# Editing a nanobody against an IS200-like transposase protein

The target is a transposase IS200-like domain-containing protein from Bacillaceae, possibly a single domain of it. The site spans several strands, a loop and the face of a helix.

Target sequence: MSWRDDYKNQNYRSRRVLQIVNDHGDEMEIETISIKDHWHVIITICQEKHPFSEYLAEGIDHKSEKAAARKALKKLYQKAYPNQ

Starting nanobody: QVQLVESGGRLVQTGGSLRLSCAASGDTSNIQAAGWFRQAPGKEREFVAAIILWLDETYYADSVAGRFTISRDNAKNTVALQMNSLKPEDTAIYYCAAKEWNSRTRDYDYWGQGTQVTVSS

A model of the two together, with the target as the first chain:
């Protein structure tokens, strides 16, 4: 059974969401989920200025919520802000 | 409920340094981000710096990048802002703010009373 099935069915140990505005003035949503044997982190950026693009990245780590979050954040910034 | 209290604001000369501190009290177990904002007379409140506490990831406004450093001390439940190379345009009331997990708002959930920083030319 995939992690998406577990998430949709609420088969997770914990789920937390943090919403902040980042250093580019864009809304960033960080969702951390503990599922079975790993941490799964999903981060979304919604740009507040034209072109109002949305970006999403995921990170996974079997032991560390921080590690999963850092992987997701690194991927996300490379997508959203490629010249940085 | 969480209370935030800023301290350390004062008058300094251009080129000087100053360290602000933000102490949190109450039930802080769900606080996961903190930040500093400032408001000069006649201007809108502006973002200065933020830290995602559990990641130790920091963010800075372009106007302060390289001059200001946000840091935290979990043992003392405090967040600090080290301000170097101060300029007159840094003159403002500086506010500490904190954000909880699962907050329903885009803005920060708790705010301090502010501390005045004045940079003389």
């Amino acid at each position: 059974m995939s992690w998406r099935d577990d998430y949709k069915n609420q088969n997770y140990r914990s789920r937390r969401v943090l919403q902040i505005v980042n250093d580019h003035g864009d809304e960033m949503e960080i969702e951390t989920i503990s599922i079975k044997d790993h941490w799964h982190v999903i981060i979304t950026i919604c740009q507040e200025k034209h072109p109002f693009s949305e970006y999403l990245a995921e990170g996974i780590d079997h032991k560390s919520e921080k590690a999963a979050a850092r992987k997701a954040l690194k991927k996300l910034y490379q997508k959203a802000y490629p010249n940085q | 409920q969480v209370q935030l209290v800023e301290s350390g604001g004062r008058l300094v000369q251009t080129g000087g340094s100053l360290r602000l501190s933000c102490a949190a009290s109450g039930d802080t177990s769900n606080i996961q981000a903190a930040g500093w904002f400032r408001q000069a007379p006649g201007k809108e409140r502006e973002f200065v710096a933020a830290i995602i506490l559990w990641l130790d990831e920091t963010y800075y406004a372009d106007s302060v990048a390289g001059r200001f450093t946000i840091s935290r001390d979990n043992a003392k439940n405090t967040v600090a802002l080290q301000m170097n190379s101060l300029k007159p345009e840094d003159t403002a009331i500086y506010y500490c703010a904190a954000k909880e997990w699962n907050s329903r708002t885009r803005d920060y959930d708790y705010w301090g009373q502010g501390t005045q920083v004045t940079v003389s030319s």

All structures and effects described here are computed, not measured. Numbering runs sequentially along each chain and follows no antibody scheme.

At the start, the binder's CDR2 loop meets the target helix through W54, L55 and E57, while CDR3 lies against the strands. Each mutant edits the binder and is compared with the running best, initially the starting nanobody.

## I52V and L55I

Do I52V and L55I improve the fit to the target? No, predicted binding worsens.

Beforehand, binder I52 touches target I20, while L55 rests on target K66 and A69 and hydrogen-bonds through its backbone to R70. The mutant cannot be placed reliably, so contacts cannot show which edit is responsible.

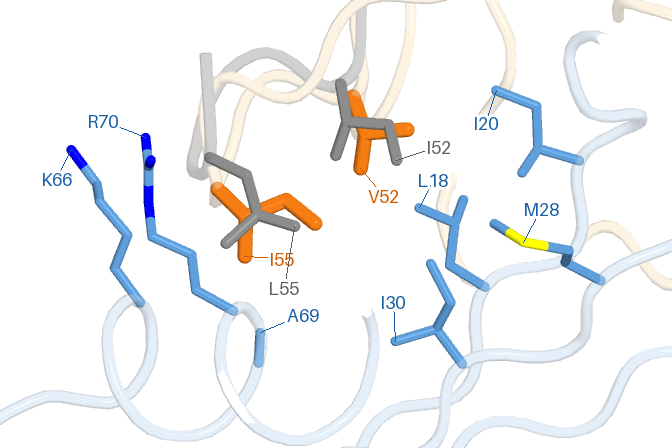
I52V and L55I near target I20, K66, A69 and R70, with old side chains gray, new ones orange and target residues blue. Only one of the repeated predictions is pictured each time, with dashes for its possible hydrogen bonds; some don't hold up in repeat predictions, and the text doesn't count them.

## Y59F and W101Y

True or false: the Y59F, W101Y mutant and the running best bind about equally? True, as modelled, and neither edit is kept.

Binder F59 retains target D23 and adds M28 and Y77, but Y101 only grazes target R16, V17 and L18, where tryptophan sat closely. A gain and a loss may cancel.

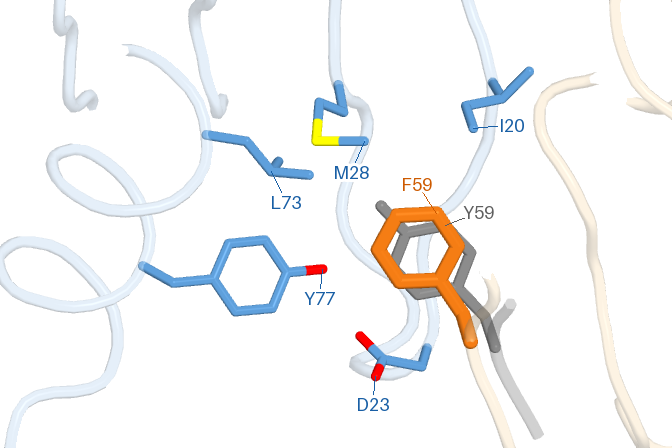
Y59F beside target D23, M28 and Y77.

## L55Q

Does L55Q make the binder stick better? No, predicted binding is far worse.

Leucine lies against target K66 and A69, whereas the glutamine mutant has no dependable placement. A polar amide may be a poor partner for alanine's methyl group and lysine's hydrocarbon stem.

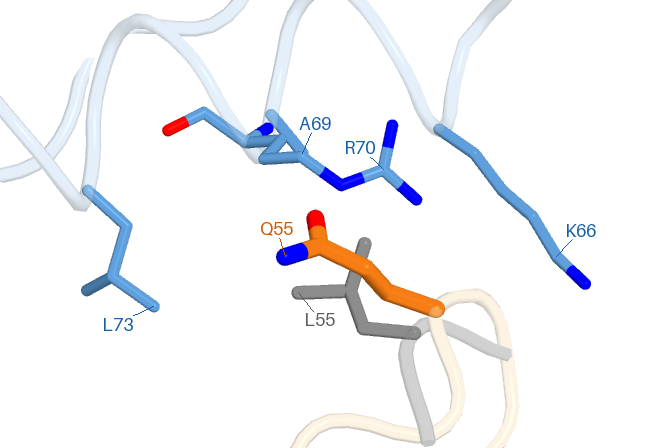
L55Q near target K66, A69, R70 and L73.

## L55Y

Would L55Y disrupt binding? Yes, binding is predicted to weaken.

Again, no trustworthy pose emerges. With isoleucine, glutamine and tyrosine all appearing in poorer mutants, the helix surface around target A69 seems to suit leucine's particular shape as well as its nonpolar character.

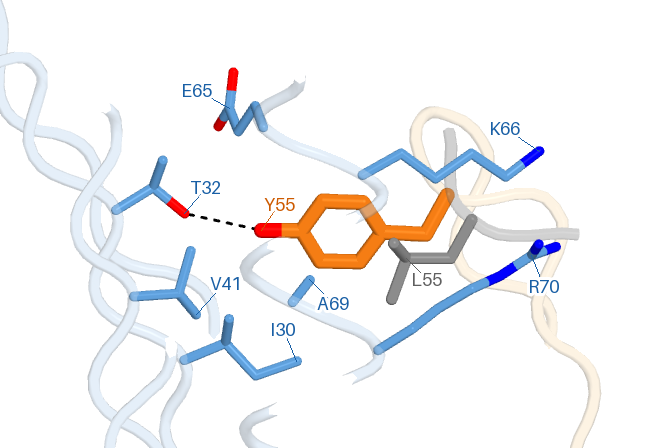
L55Y near target E65, K66, A69 and R70.

## W54F and R106Y

Is the W54F, R106Y mutant likely to gain or lose affinity? A large gain is predicted, and it becomes the running best.

Binder F54 keeps tryptophan's contacts with target T32, E65, K66 and A69. Binder R106 touched target V21 and formed a salt bridge with E48; Y106 instead spreads across Q19, I20, V21, E27 and M28. The backbone of binder T105 also gains a hydrogen bond to target Q19. A flat ring covering the strands plausibly helps, though neither edit is tested alone.

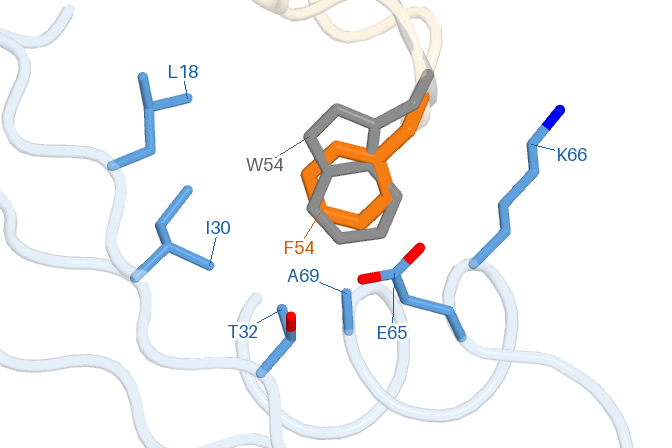
W54F among target T32, E65, K66 and A69.

## F54W and Y106N

Do F54W and Y106N improve complementarity? No, computed binding worsens sharply.

Binder W54 keeps most of phenylalanine's partners but misses target K66. The short N106 merely brushes target Q19 and E27, leaving most of tyrosine's patch uncovered. That loss is a likely cause, although the bulkier W54 may contribute.

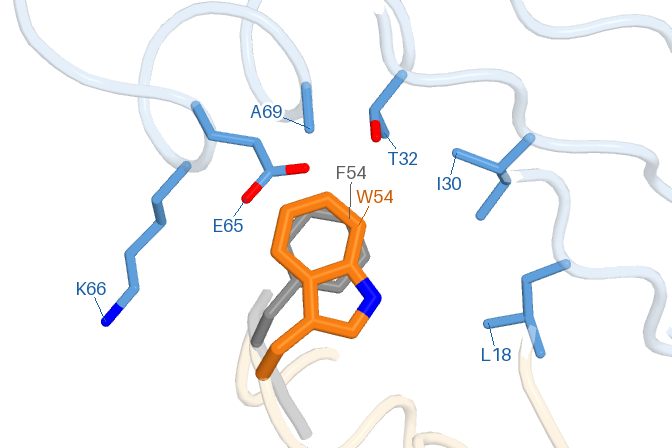
F54W among target T32, E65, K66 and A69.

## Y106F

True or false: the Y106F mutant binds about as well as the running best? True, according to the prediction, so tyrosine stays.

Phenylalanine still covers target Q19, I20, E27 and M28, losing only V21. This suggests that the ring matters more than its hydroxyl.

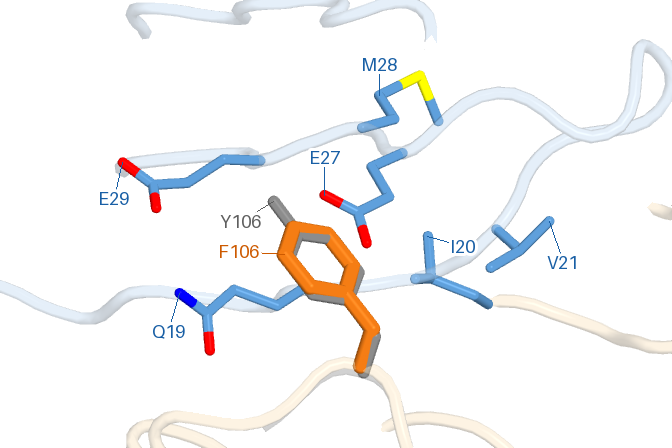
Y106F beside target Q19, I20, V21, E27 and M28.

## I52V, F54V and Y108N

Do I52V, F54V and Y108N make the binder hold on better? Yes, predicted binding improves, and all three are carried forward.

Binder V52 keeps target I20 but loses L18, V54 touches only target E65, and N108 gives up tyrosine's faint contact with target I20. Meanwhile, binder L55 trades packing against target A69 and R70 for I30 and L73. Smaller neighbours may let the leucine settle against these hydrophobic side chains.

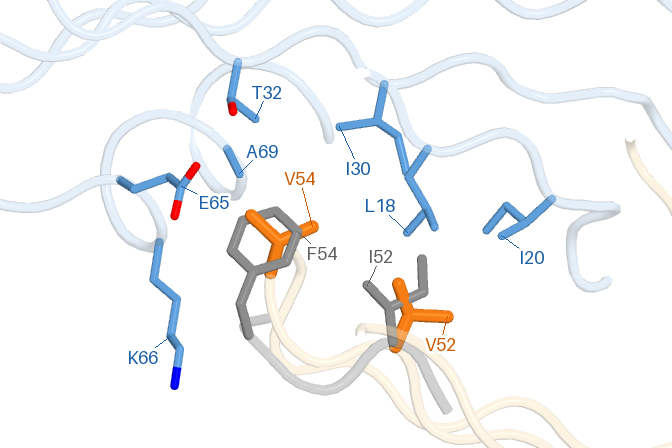
I52V and F54V near target L18, I20, I30 and E65.

## V54F

Would V54F disrupt binding? Yes, severely, in the prediction.

The ring adds target T32 and A69 to valine's contact with E65, yet binder L55 loses target I30 and L73, and binder V52 loses target I20. This single edit shows that valine is favored in this setting, probably because a ring displaces its neighbours from better contacts.

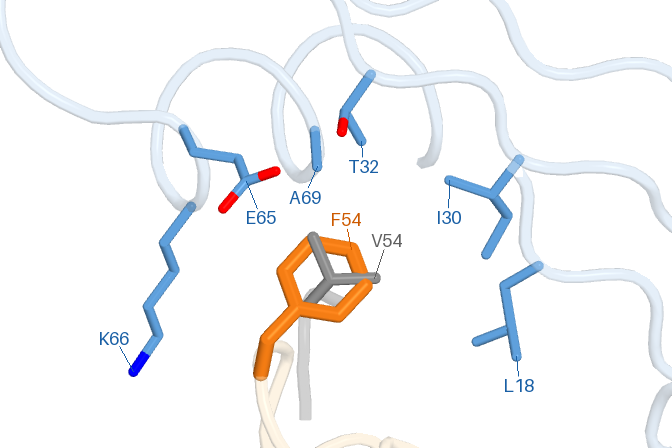
V54F near target I30, T32, E65 and A69.

## V54F, D56E and N108Y

Is affinity likely to rise or fall with V54F, D56E and N108Y? It is expected to fall.

Binder F54 touches more of the target than valine does, but L55 again loses target I30 and V52 loses target I20. Binder E56 forms a salt bridge with target K66 while giving up the hydrogen bond from D56's backbone to target R70. Neither residue at binder position 108 makes lasting contact.

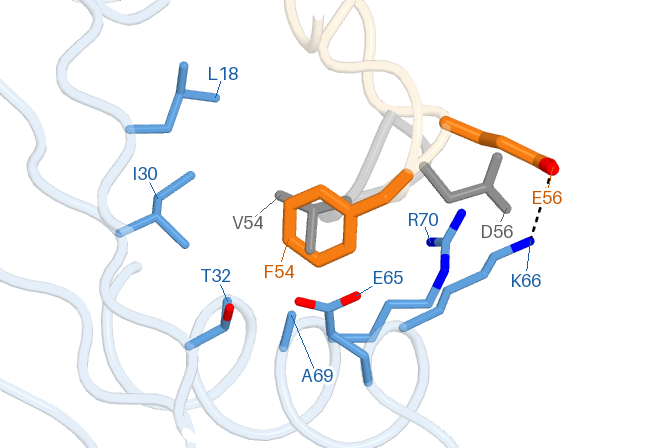
V54F and D56E near target I30, E65, K66 and R70.

## Q32R, D56G and Y59D

Do Q32R, D56G and Y59D give a better match to the target? No, modelled binding is much worse.

In the running best, binder Q32 touches target L18, D56 meets target K66 and R70, and Y59 rests on target D23. The mutant's position is uncertain. Repulsion between the new aspartate and target D23 is possible, but no edit can be singled out.

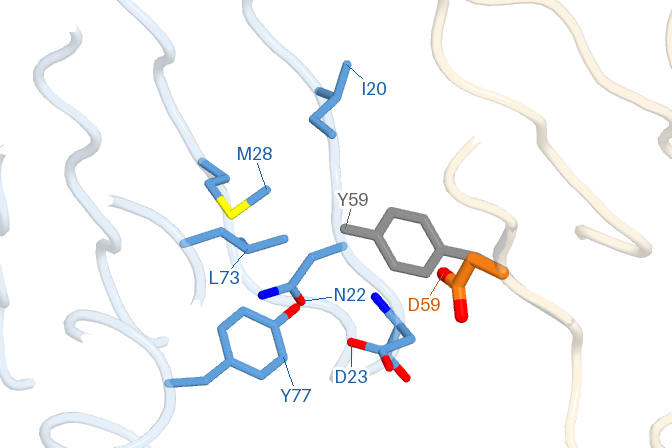
Y59D, with the mutant laid onto the earlier design's pose, near target N22, D23 and M28.

## Y59R

True or false: the Y59R mutant and the running best bind about equally? False; the mutant is predicted to bind worse.

Arginine keeps the contact with target D23 and adds N22, but forms no salt bridge despite the opposite charges. The contacts do not explain the decline.

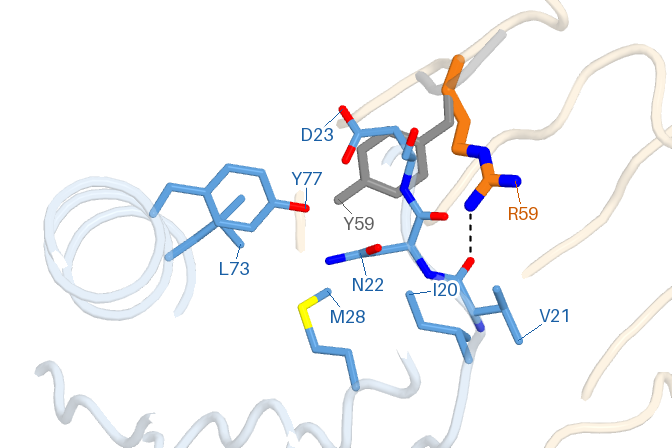
Y59R near target V21, N22 and D23.

## V54F and D56E

Do V54F and D56E tighten the binder's grip? No, predicted binding drops steeply.

Binder E56 swaps the backbone bond to target R70 for a salt bridge with K66. As with V54F alone, binder V52 and L55 lose target I20, I30 and L73. The decline is milder when N108Y accompanies these edits, which hints that Y108N did not drive the earlier gain.

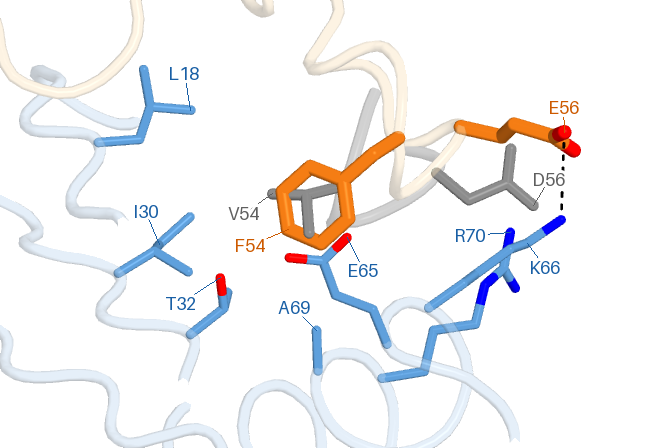
V54F and D56E near target T32, E65, K66, A69 and R70.

## D56E and Y106S

Would D56E and Y106S disturb binding? Yes, computed binding weakens.

Binder E56 now forms a salt bridge with target R70 in place of the backbone bond. Binder S106 only skims target Q19 and E27, losing I20 and M28, and T105 loses its hydrogen bond to target Q19. Serine is probably too small to replace the ring, though D56E may share the blame.

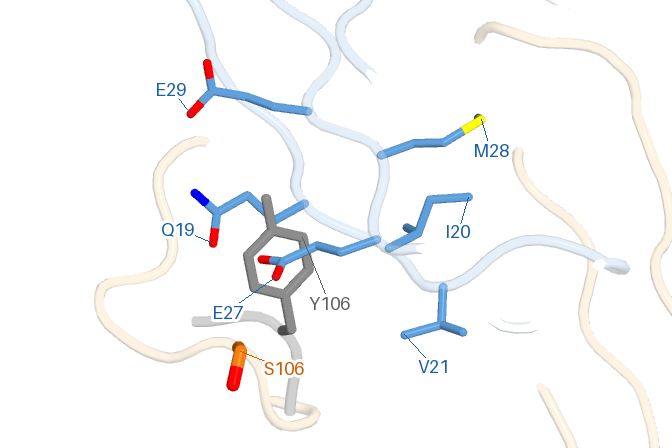
Y106S beside target Q19, I20, E27 and M28.

## R104Q and Y106I

Should the R104Q, Y106I mutant gain or lose affinity? The prediction is a loss.

Binder Q104 drops arginine's marginal contact with target Q19. Binder I106 covers much of tyrosine's patch, exchanging target M28 for V21, but the hydrogen bonds from binder K99 and T105 to target Q19 disappear. A branched side chain may support this loop less well than a ring, although the two edits are not separated.

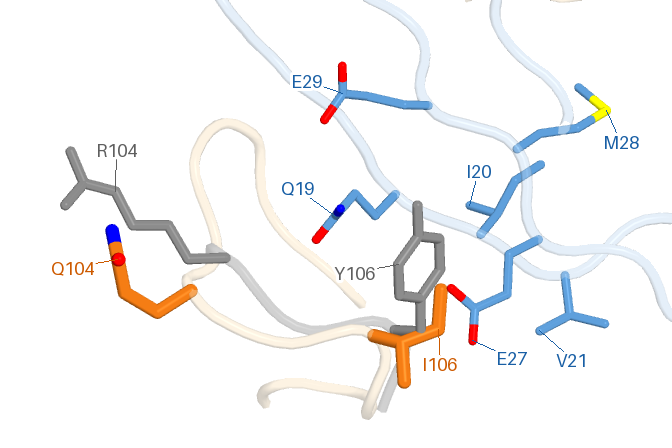
R104Q and Y106I near target Q19, I20, V21 and E27.

## E57M

Does E57M improve complementarity at the interface? Yes, predicted binding improves, and the edit is kept.

Binder E57 formed a salt bridge with target R70 and touched L73; methionine lies against target D23 instead. Binder Y59 gains contact with target N22 and a hydrogen bond to the backbone of V21. Removing a negative charge near target D23 may let this region settle closer, outweighing the lost salt bridge.

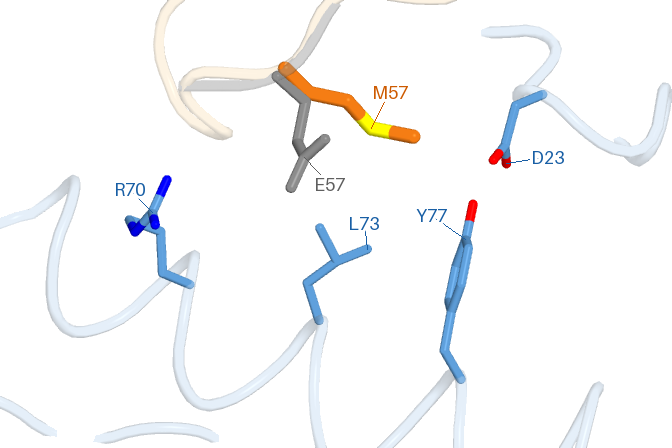
E57M near target D23, R70, L73 and Y77.

## I52V, W54V, E57M, R106Y and Y108N together

The best design overall carries these five edits. It has a confidently modelled interface and is predicted to bind far better than the starting nanobody.

Final sequence: QVQLVESGGRLVQTGGSLRLSCAASGDTSNIQAAGWFRQAPGKEREFVAAIVLVLDMTYYADSVAGRFTISRDNAKNTVALQMNSLKPEDTAIYYCAAKEWNSRTYDNDYWGQGTQVTVSS

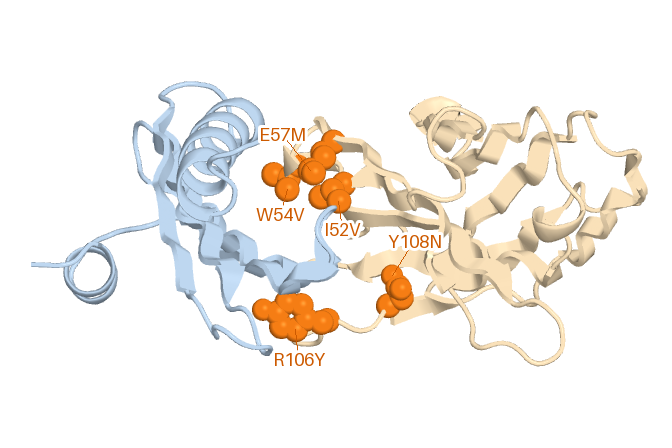
The whole final complex, with the target pale blue, the binder pale orange and side chains that differ from the start as orange spheres.

Along the strands, the predictions favor an aromatic ring, tyrosine or phenylalanine, at binder position 106 to cover target Q19, I20, E27 and M28. Nearby, binder W101 lies across target R16 to L18, while K99, N102 and T105 supply hydrogen bonds to target V17 and Q19.

In CDR2, they favor a small valine at 54 beside a leucine at 55 that reaches target I30 and L73, with an aliphatic side chain at 52 against target I20. Binder D56 holds the helix at target K66 and R70, and methionine at 57 with tyrosine at 59 suits the loop around target D23.

The predictions argue against replacing binder L55, restoring a ring at 54 in this setting, placing a charge at 59 or removing the ring at 106. Extra contacts or a new salt bridge at one position are a poor trade when neighbouring residues lose their packing.